The target is an archaeal S49 family peptidase, or possibly one domain of it: MTPRERELMTGMGNCYASCHEDFEHTVEMVGDARGLSIDQVKSMLEDIRGKYGKDLDYQKLRGRLPKDFPL

The starting binder is an antibody Fv: VH: QVQLVQSGAEVKKPGSSVKVSCKASGYTFTDYDIHWVRQAPGQGLEWMGIIFPDDGLTYYNQRFKGRVTITADESTSTAYMELSSLRSEDTAVYYCARYDHEKDYILYWGQGTLVTVSS VL: DIVMTQTPLSLSVTPGQPASISCRSSQSLLHSNGNTYLHWYLQKPGQSPQLLIYKASNRLSGVPDRFSGSGSGTDFTLKISRVEAEDVGVYYCMQDLRYLWTFGQGTKLEIK

The two are predicted to dock like this:
């Protein structure tokens, strides 16, 4: 993952608790911090999963998040 | 035990700045966000902003746009709130706060820091 | 932002009498997880806010049972069945459904 892609996944891991584990609110919070829309963040997260979904680094960051998040 | 200990009371002149510290203990500082809230004398509570200490990312209430800066120092487990261009209306008690890591309804509050802006 | 509106803003009560405080939110505070993220705080004179009721109706351990919370969606009530002298202070409703916390204006409770 690029530094920017890693930063986005890290942001998800930081924000989800403040959003009571709600995916939509977590995405919104992460996007607001970065000047990105909800759709932009979702698109980036889908792209990251498509590129790196089997990588150990991705799996570690994904493992911080609720299992029911669509990642 | 989670604790948030704030710096002492300050008296400031209009047009100056104040920086309030909030030292955290009893948990991993970079795992949790820190909120800042203020209360003017005889008035209600007003949310100022939030910081995520691990990446330093912040959000501010639009009412404070351009005047508030929130920072964090991982090495000392300390968050800071700086308010610039002080006015008499900024006289308030300033609090930092954090959620319990297991109970999403319990907040740990700092003891509050009185900032007085003399006119 | 979710706007929180409290009524009344001031309340003067004879000791032993009931008190009731209303809070209305501009949006539903019901989360998809089934929780309602509305909380009641008491700020006693010279102190930090103290949690009384969490998630609309749950009394925090150690809070006297004369305090109760009710309501759903956008309309909430805090009741004190018998007001005592130590209950004086300012009561706030607060929402943390969204990370941008908002508070009601506060209700000052006094003994007459």
């Amino acid at each position: 993952m690029t530094p920017r892609e890693r930063e986005l996944m890290t942001g998800m891991g930081n924000c989800y608790a403040s959003c009571h584990e709600d995916f939509e609110h977590t995405v919104e919070m992460v996007g607001d911090a970065r000047g990105l829309s909800i759709d932009q963040v979702k698109s980036m997260l889908e792209d990251i999963r498509g590129k790196y979904g089997k990588d150990l680094d991705y799996q570690k960051l994904r493992g911080r998040l609720p299992k029911d998040f669509p990642l | 035990q989670v604790q948030l200990v704030q710096s002492g009371a300050e008296v400031k002149k209009p047009g100056s700045s104040v920086k309030v510290s909030c030292k955290a203990s009893g948990y991993t500082f970079t795992d949790y966000d820190i909120h800042w809230v203020r209360q003017a004398p005889g008035q209600g509570l007003e949310w100022m902003g939030i910081i995520f200490p691990d990446d330093g990312l912040t959000y501010y209430n639009q009412r404070f746009k351009g005047r508030v800066t929130i920072t964090a120092d991982e090495s000392t487990s300390t968050a800071y709130m700086e308010l610039s261009s002080l006015r008499s209306e900024d006289t308030a008690v300033y609090y930092c706060a954090r959620y319990d890591h297991e109970k999403d309804y319990i907040l740990y509050w700092g003891q509050g820091t009185l900032v007085t802006v003399s006119s | 932002d979710i706007v929180m509106t409290q009524t009344p803003l001031s309340l003067s009560v004879t000791p032993g009498q009931p008190a009731s405080i209303s809070c209305r939110s501009s949006q539903s505070l019901l989360h998809s997880n089934g929780n309602t993220y509305l909380h009641w705080y008491l700020q006693k004179p010279g102190q930090s806010p103290q949690l009384l009721i969490y998630k609309a109706s749950n009394r925090l351990s150690g809070v006297p049972d004369r305090f109760s919370g009710s309501g759903s969606g956008t309309d909430f009530t805090l009741k004190i069945s018998r007001v005592e002298a130590e209950d004086v202070g300012v009561y706030y409703c607060m929402q943390d459904l969204r990370y941008l916390w908002t508070f009601g204006q506060g209700t000052k409770l006094e003994i007459k």

The site combines a loop residue, target H20, with a helical surface that includes target N14, C15, S18, H25, E28, M29, D32 and A33. CDR-H3, CDR-L1 and CDR-L3 gather around the loop histidine, while CDR-H2 and CDR-L3 cover much of the helical part.

Binder residues are marked heavy or light, and numbering runs sequentially along each chain rather than by an antibody scheme. Each variant is compared with its parent, the best design so far. All structures and binding outcomes here are computed predictions, not measurements.

## Light L97N

If we swap in light L97N, does the binder hold onto the target any differently? Yes, it is predicted to hold on better. The CDR-L3 leucine rests against target H25, whereas asparagine only grazes target H20 and H25. A small polar residue may suit this spot beside two histidines, though no new bond explains the gain. This variant becomes the parent.

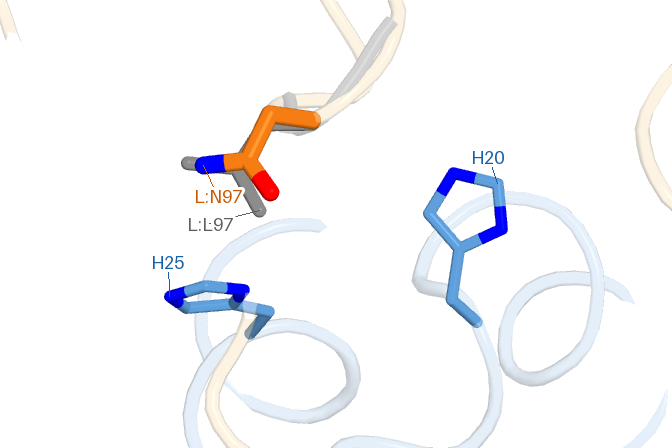
Light L97N beside target H20 and H25, with the old side chain gray, the new one orange and target residues blue. Here and below, any dashes link polar atoms that lie close in one sampled model; some don't hold up in repeat predictions, and the text doesn't count them.

## Heavy Y99H/H101L/K103E

Does heavy Y99H/H101L/K103E raise binding? It doesn't; predicted binding is about flat. In CDR-H3, heavy Y99 brushes target S18 and H20, and heavy H101 lies against target A17. Their replacements make no lasting contact, nor does either residue at heavy 103. The lost contacts seem to matter little, although the substitutions could offset one another. The parent stays.

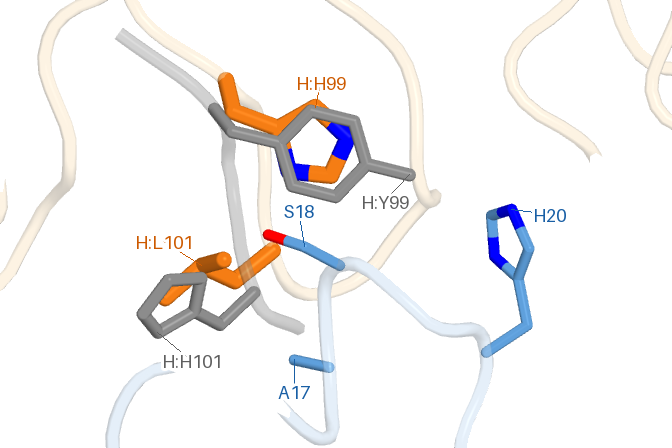
Heavy Y99H/H101L with target A17, S18 and H20.

## Light Y99H

Is the light Y99H variant worse at binding than the parent? Yes, it is modelled as worse. This CDR-L3 tyrosine lies against target M29 and hydrogen-bonds to target D32. Histidine keeps the methionine contact but loses the bond, plausibly because it lacks tyrosine's long, hydroxyl-tipped ring. The tyrosine is kept.

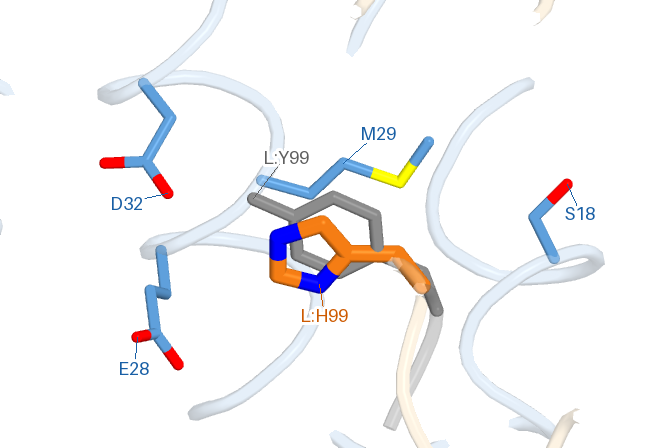
Light Y99H with target S18, E28, M29 and D32.

## Light D96Y

Consider light D96Y. Does it raise, lower or preserve binding? It lowers predicted binding. This CDR-L3 position bonds to target H20 through its backbone, and tyrosine keeps that bond while adding packing against the histidine. The contacts do not explain the decline, though a bulky ring may be hard to fit where several loops converge. The substitution is dropped.

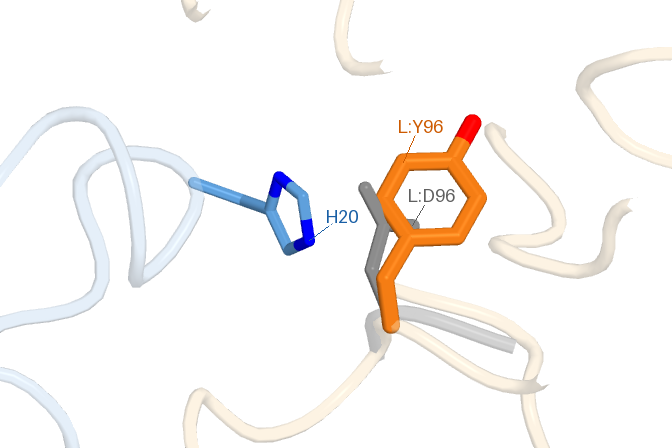
Light D96Y beside target H20.

## Light H31G/N33S/Y37T

If we introduce light H31G/N33S/Y37T, should we expect the binder to improve? No, expect a steep decline. In the parent's CDR-L1, light H31 bonds to the backbone of target C19 and touches target H20 and D22. Light Y37 also presses on target H20, and light N33 skims it.

With all three shortened, the binder cannot be placed reliably. Removing two rings probably dismantles the wall around target H20, but no single substitution can be blamed. The parent stays.

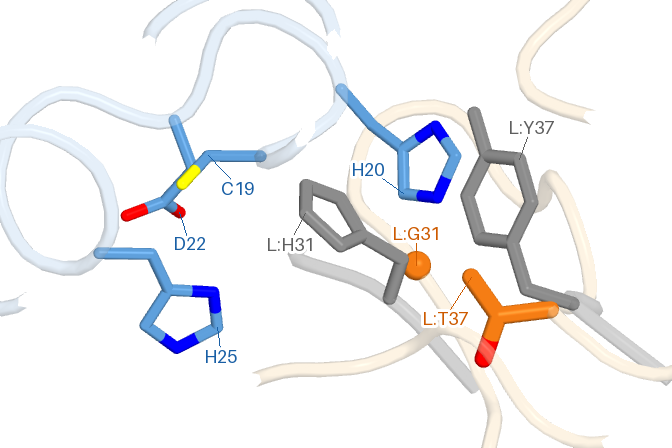
Light H31G/Y37T, laid onto the parent's pose, with target C19, H20, D22 and H25.

## Heavy F52S

Does swapping in heavy F52S change the binder's hold? Yes, its predicted hold is far weaker. The CDR-H2 phenylalanine covers target N14, C15 and M29, and with serine no dependable binding arrangement emerges. A small hydroxyl group presumably cannot replace a broad nonpolar face against two sulfur-containing residues. The phenylalanine stays.

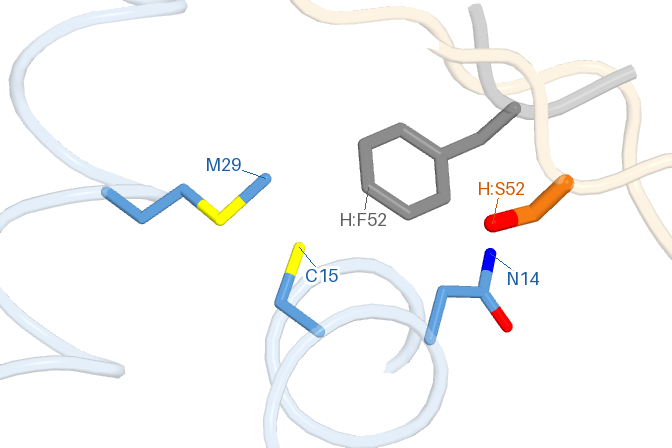
Heavy F52S with target N14, C15 and M29.

## Heavy F52H

Does heavy F52H raise binding? It doesn't; it lowers computed binding. The same contacts with target N14, C15 and M29 are at stake, and the variant's placement is again uncertain. Histidine costs less than serine, which suggests that a ring helps but that the larger, less polar phenylalanine suits this patch better. The parent is unchanged.

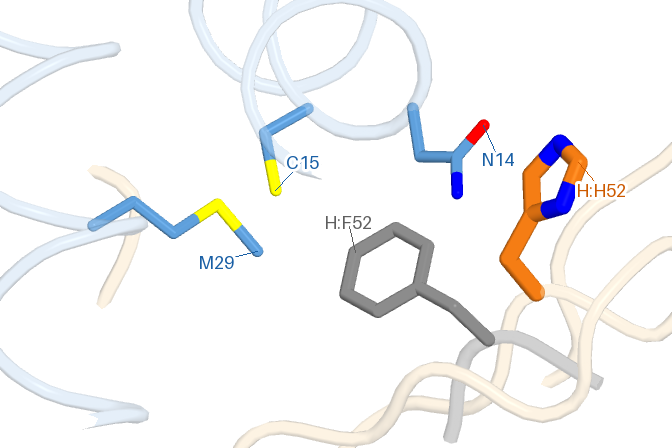
Heavy F52H with target N14, C15 and M29.

## Heavy H101R

Is the heavy H101R variant worse at binding than the parent? No, they are predicted to be comparable. Histidine and arginine both lean on target A17, and the added charge finds no partner. An alanine offers little beyond a methyl group, which may explain why this CDR-H3 position seems tolerant. The substitution is not carried forward.

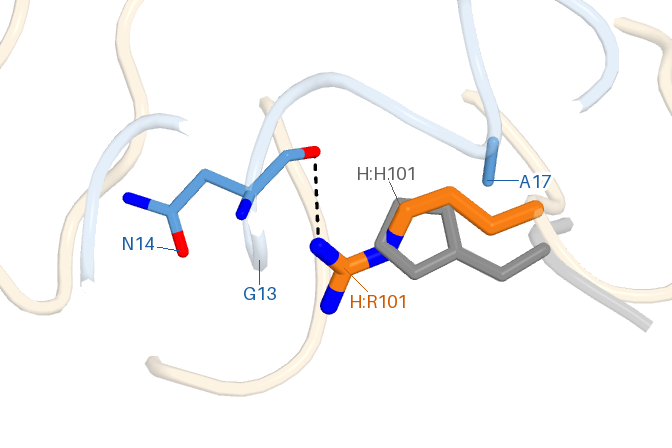
Heavy H101R with target G13, N14 and A17.

## Heavy Y99R

Consider heavy Y99R. Does it raise, lower or preserve binding? It raises predicted binding. Tyrosine brushes target S18 and H20, while arginine brushes only the latter. Elsewhere, heavy Y59 shifts its packing from target D32 to target C15 and M29, and hydrogen bonds are lost from heavy D33 to target S18 and from heavy D54 to target N14.

The arginine's own contacts do not explain the gain, which may come indirectly from the resettling of CDR-H2. This variant becomes the parent, carrying light N97 and heavy R99.

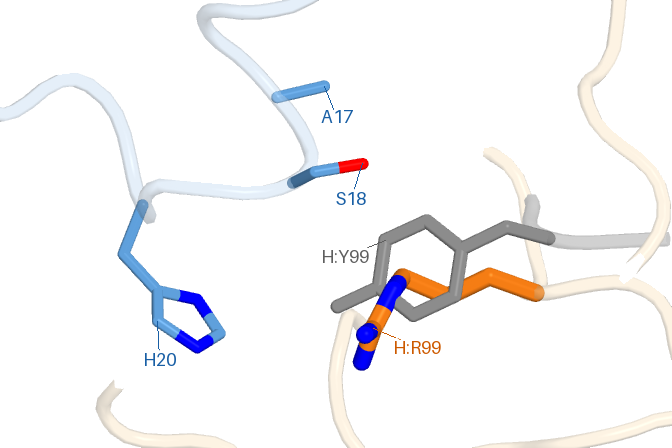
Heavy Y99R with target A17, S18 and H20.

## Light Y99H alongside heavy R99

If we introduce light Y99H into this parent, should we expect improvement? No, expect a decline. This time histidine keeps both the contact with target M29 and the hydrogen bond to target D32, and it also touches target E28. Tyrosine's advantage therefore seems to go beyond having that bond, perhaps to its geometry or the size of the ring. The parent stays.

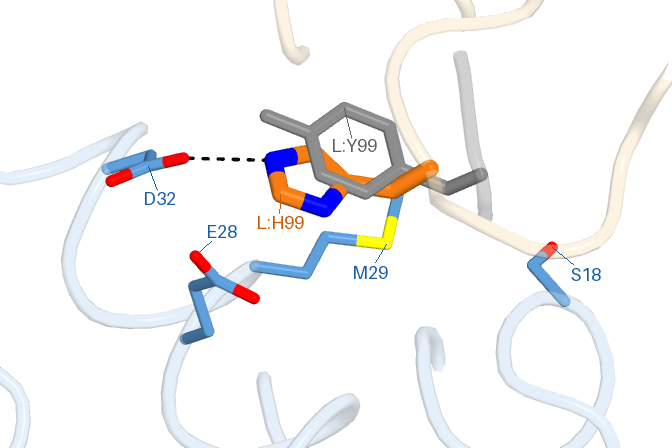
Light Y99H near target S18, E28, M29 and D32.

## Heavy R99H with light Y37S/R98E

If we swap in heavy R99H and light Y37S/R98E, does the binder hold on any differently? Yes, it is predicted to lose much of its hold. In the parent, heavy R99 grazes target H20, light Y37 sits against it, and light R98 both packs and bonds with target H25 while forming a salt bridge to target E28.

The variant has no trustworthy placement. Putting a glutamate opposite target E28 likely causes repulsion, and serine removes a ring beside target H20, but the effects cannot be separated. None of the three is kept.

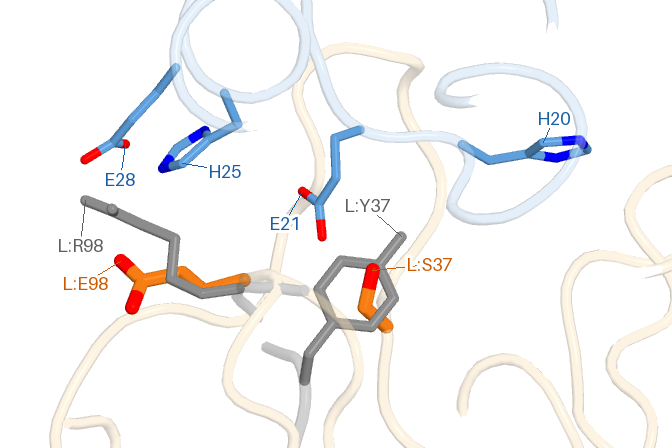
Light Y37S/R98E with target H20, E21, H25 and E28.

## Heavy D54R/D55S with light D96Q

Does heavy D54R/D55S with light D96Q raise binding? It doesn't; modelled binding falls. In CDR-H2, heavy 54 loses its faint touch on target N14, and heavy 55 trades a hydrogen bond to that residue for a glancing contact. Light Q96 preserves the backbone bond to target H20. A looser attachment at target N14 is a plausible cause, though the substitutions are not isolated. The parent stays.

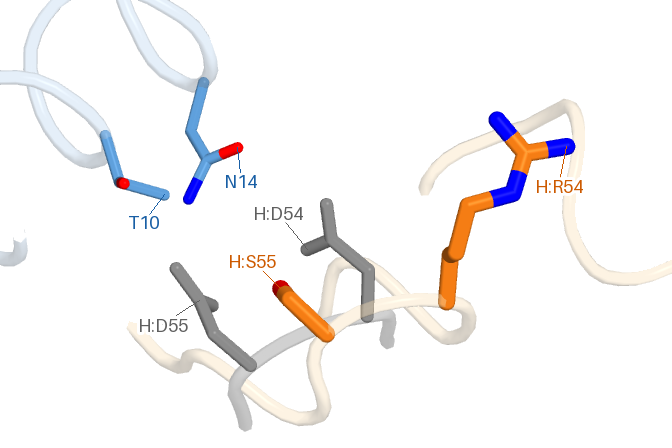
Heavy D54R/D55S with target T10 and N14.

## Heavy D54E/D55N with light D96N

Is the variant with heavy D54E/D55N and light D96N worse at binding than the parent? No, it is predicted to be better. Heavy E54, one carbon longer than the aspartate that grazes target N14, forms a salt bridge with target R64. Heavy N55 keeps the bond to target N14 and adds contact with target T10, while light N96 retains the backbone bond to target H20.

Heavy Y59 also gains packing and a hydrogen bond at target N14, and light H31 loses contact with target D22. The wider reach of CDR-H2 probably helps, but credit belongs to the set. All three enter the parent.

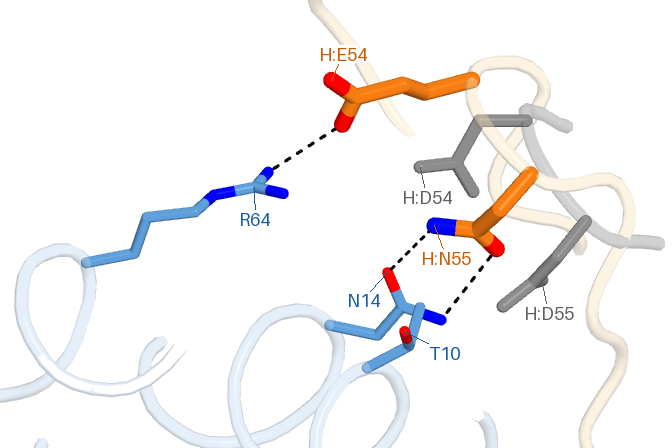
Heavy D54E/D55N with target T10, N14 and R64.

## Light Y99I

Consider light Y99I. Does it raise, lower or preserve binding? It sharply lowers predicted binding. Isoleucine touches target H25 and M29 but gives up tyrosine's packing and hydrogen bond at target D32. Across the interface, heavy N55 and L57 lose target T10, and heavy L57 also loses target E7, despite gains at heavy D33 and F52. Hydrophobic bulk alone appears insufficient, and the tyrosine stays.

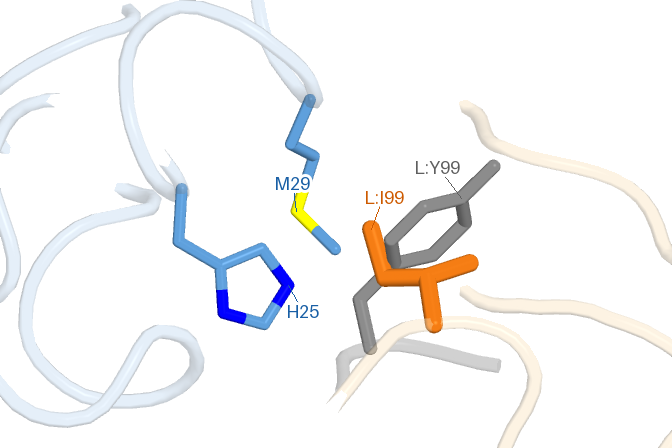
Light Y99I with target H25 and M29, the parent laid onto the variant's pose.

## Heavy E54D/H101K with light N97L

Should we expect heavy E54D/H101K with light N97L to improve the binder? No, expect a decline. The shorter heavy D54 only skims target N14 and R64, losing the salt bridge, and neighbouring CDR-H2 residues lose contacts too. Heavy 101 has no stable contact before or after, and light L97 returns to target H25. The result fits a benefit from heavy E54, light N97 or both, without separating them. The parent stays.

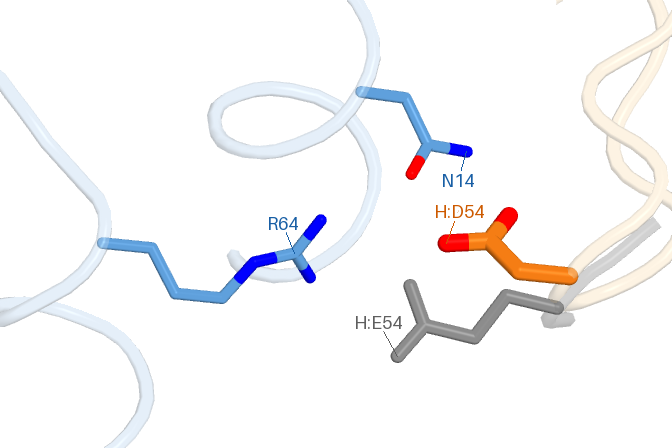
Heavy E54D with target N14 and R64.

## Light Y99S

If we swap in light Y99S, does the binder hold on any differently? Yes, its modelled hold is much weaker. Tyrosine spans target M29 and D32, whereas the serine variant finds no convincing pose. Serine offers a hydroxyl too, but presumably cannot carry it far enough or cover the methionine. The substitution is dropped.

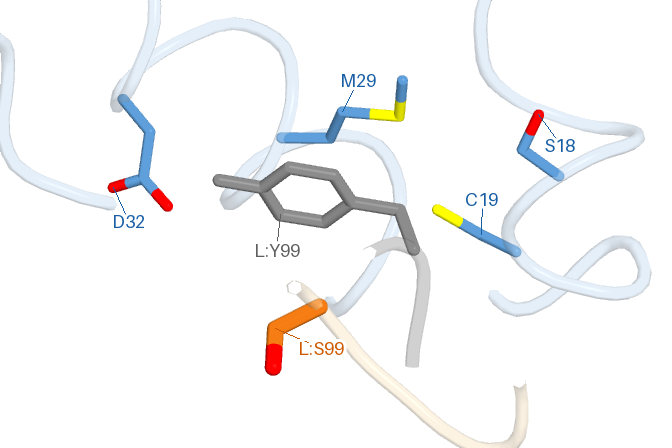
Light Y99S, laid onto the parent's pose, with target S18, C19, M29 and D32.

## Light Y99E

Does light Y99E raise binding? It doesn't; predicted binding falls a long way. Glutamate stays against target M29 and bonds to target H25, but loses target D32. Heavy N55 and L57 again lose their contacts around target E7 and T10. The missing ring probably matters, and a negative charge near target E28 and D32 may add to the cost. The parent stays.

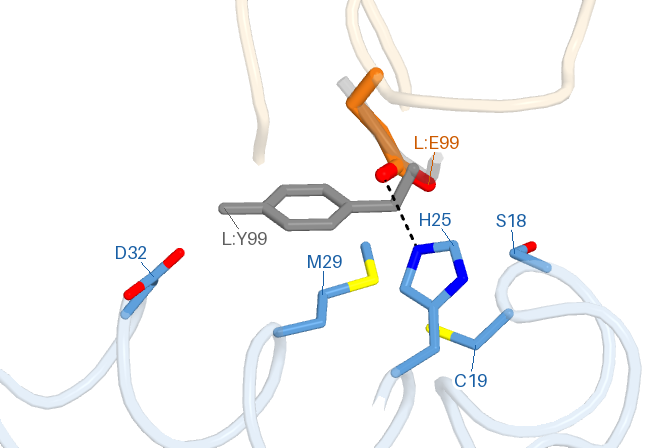
Light Y99E with target S18, C19, H25, M29 and D32.

## Which design comes out best?

It carries heavy D54E/D55N/Y99R and light D96N/L97N, has a confidently modelled interface, and is predicted to bind far better than the start.

Its sequence is: VH: QVQLVQSGAEVKKPGSSVKVSCKASGYTFTDYDIHWVRQAPGQGLEWMGIIFPENGLTYYNQRFKGRVTITADESTSTAYMELSSLRSEDTAVYYCARRDHEKDYILYWGQGTLVTVSS VL: DIVMTQTPLSLSVTPGQPASISCRSSQSLLHSNGNTYLHWYLQKPGQSPQLLIYKASNRLSGVPDRFSGSGSGTDFTLKISRVEAEDVGVYYCMQNNRYLWTFGQGTKLEIK

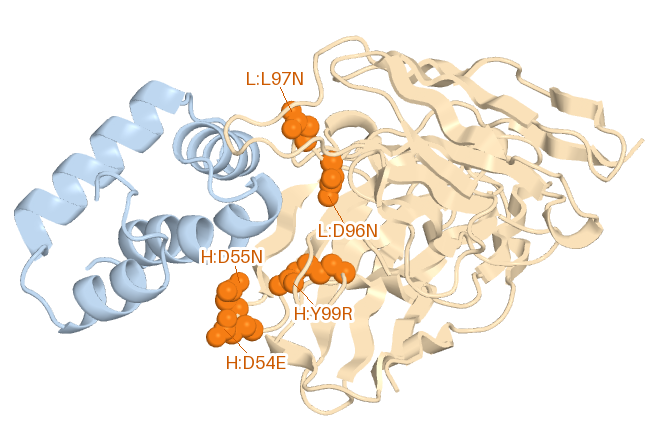
The final complex, with the target pale blue, the binder pale orange and side chains that differ from the start as orange spheres.

## What does this target want from a binder?

The predictions most clearly favor two aromatic residues on the helical surface: tyrosine at light 99, covering target M29 and bonding to target D32, and phenylalanine at heavy 52, beside target N14. Histidine falls short at both, and the non-aromatic replacements tried fare far worse.

They also favor keeping target H20 enclosed by light H31, light Y37, heavy D104 and the backbone of light 96, though heavy D104 itself is untested. Complementary charges appear useful, with light R98 facing target E28 and heavy E54 reaching target R64, as do hydrogen bonds from heavy N55 and Y59 to target N14. These preferences rest on modelled contacts and combined substitutions. Light N97 and heavy R99 each improve predicted binding on their own despite little direct contact, while heavy 101 seems tolerant.

The predictions argue against shrinking the rings around target H20, placing a bulky aromatic at light 96, and combinations that reverse the charge at light 98 or heavy 54.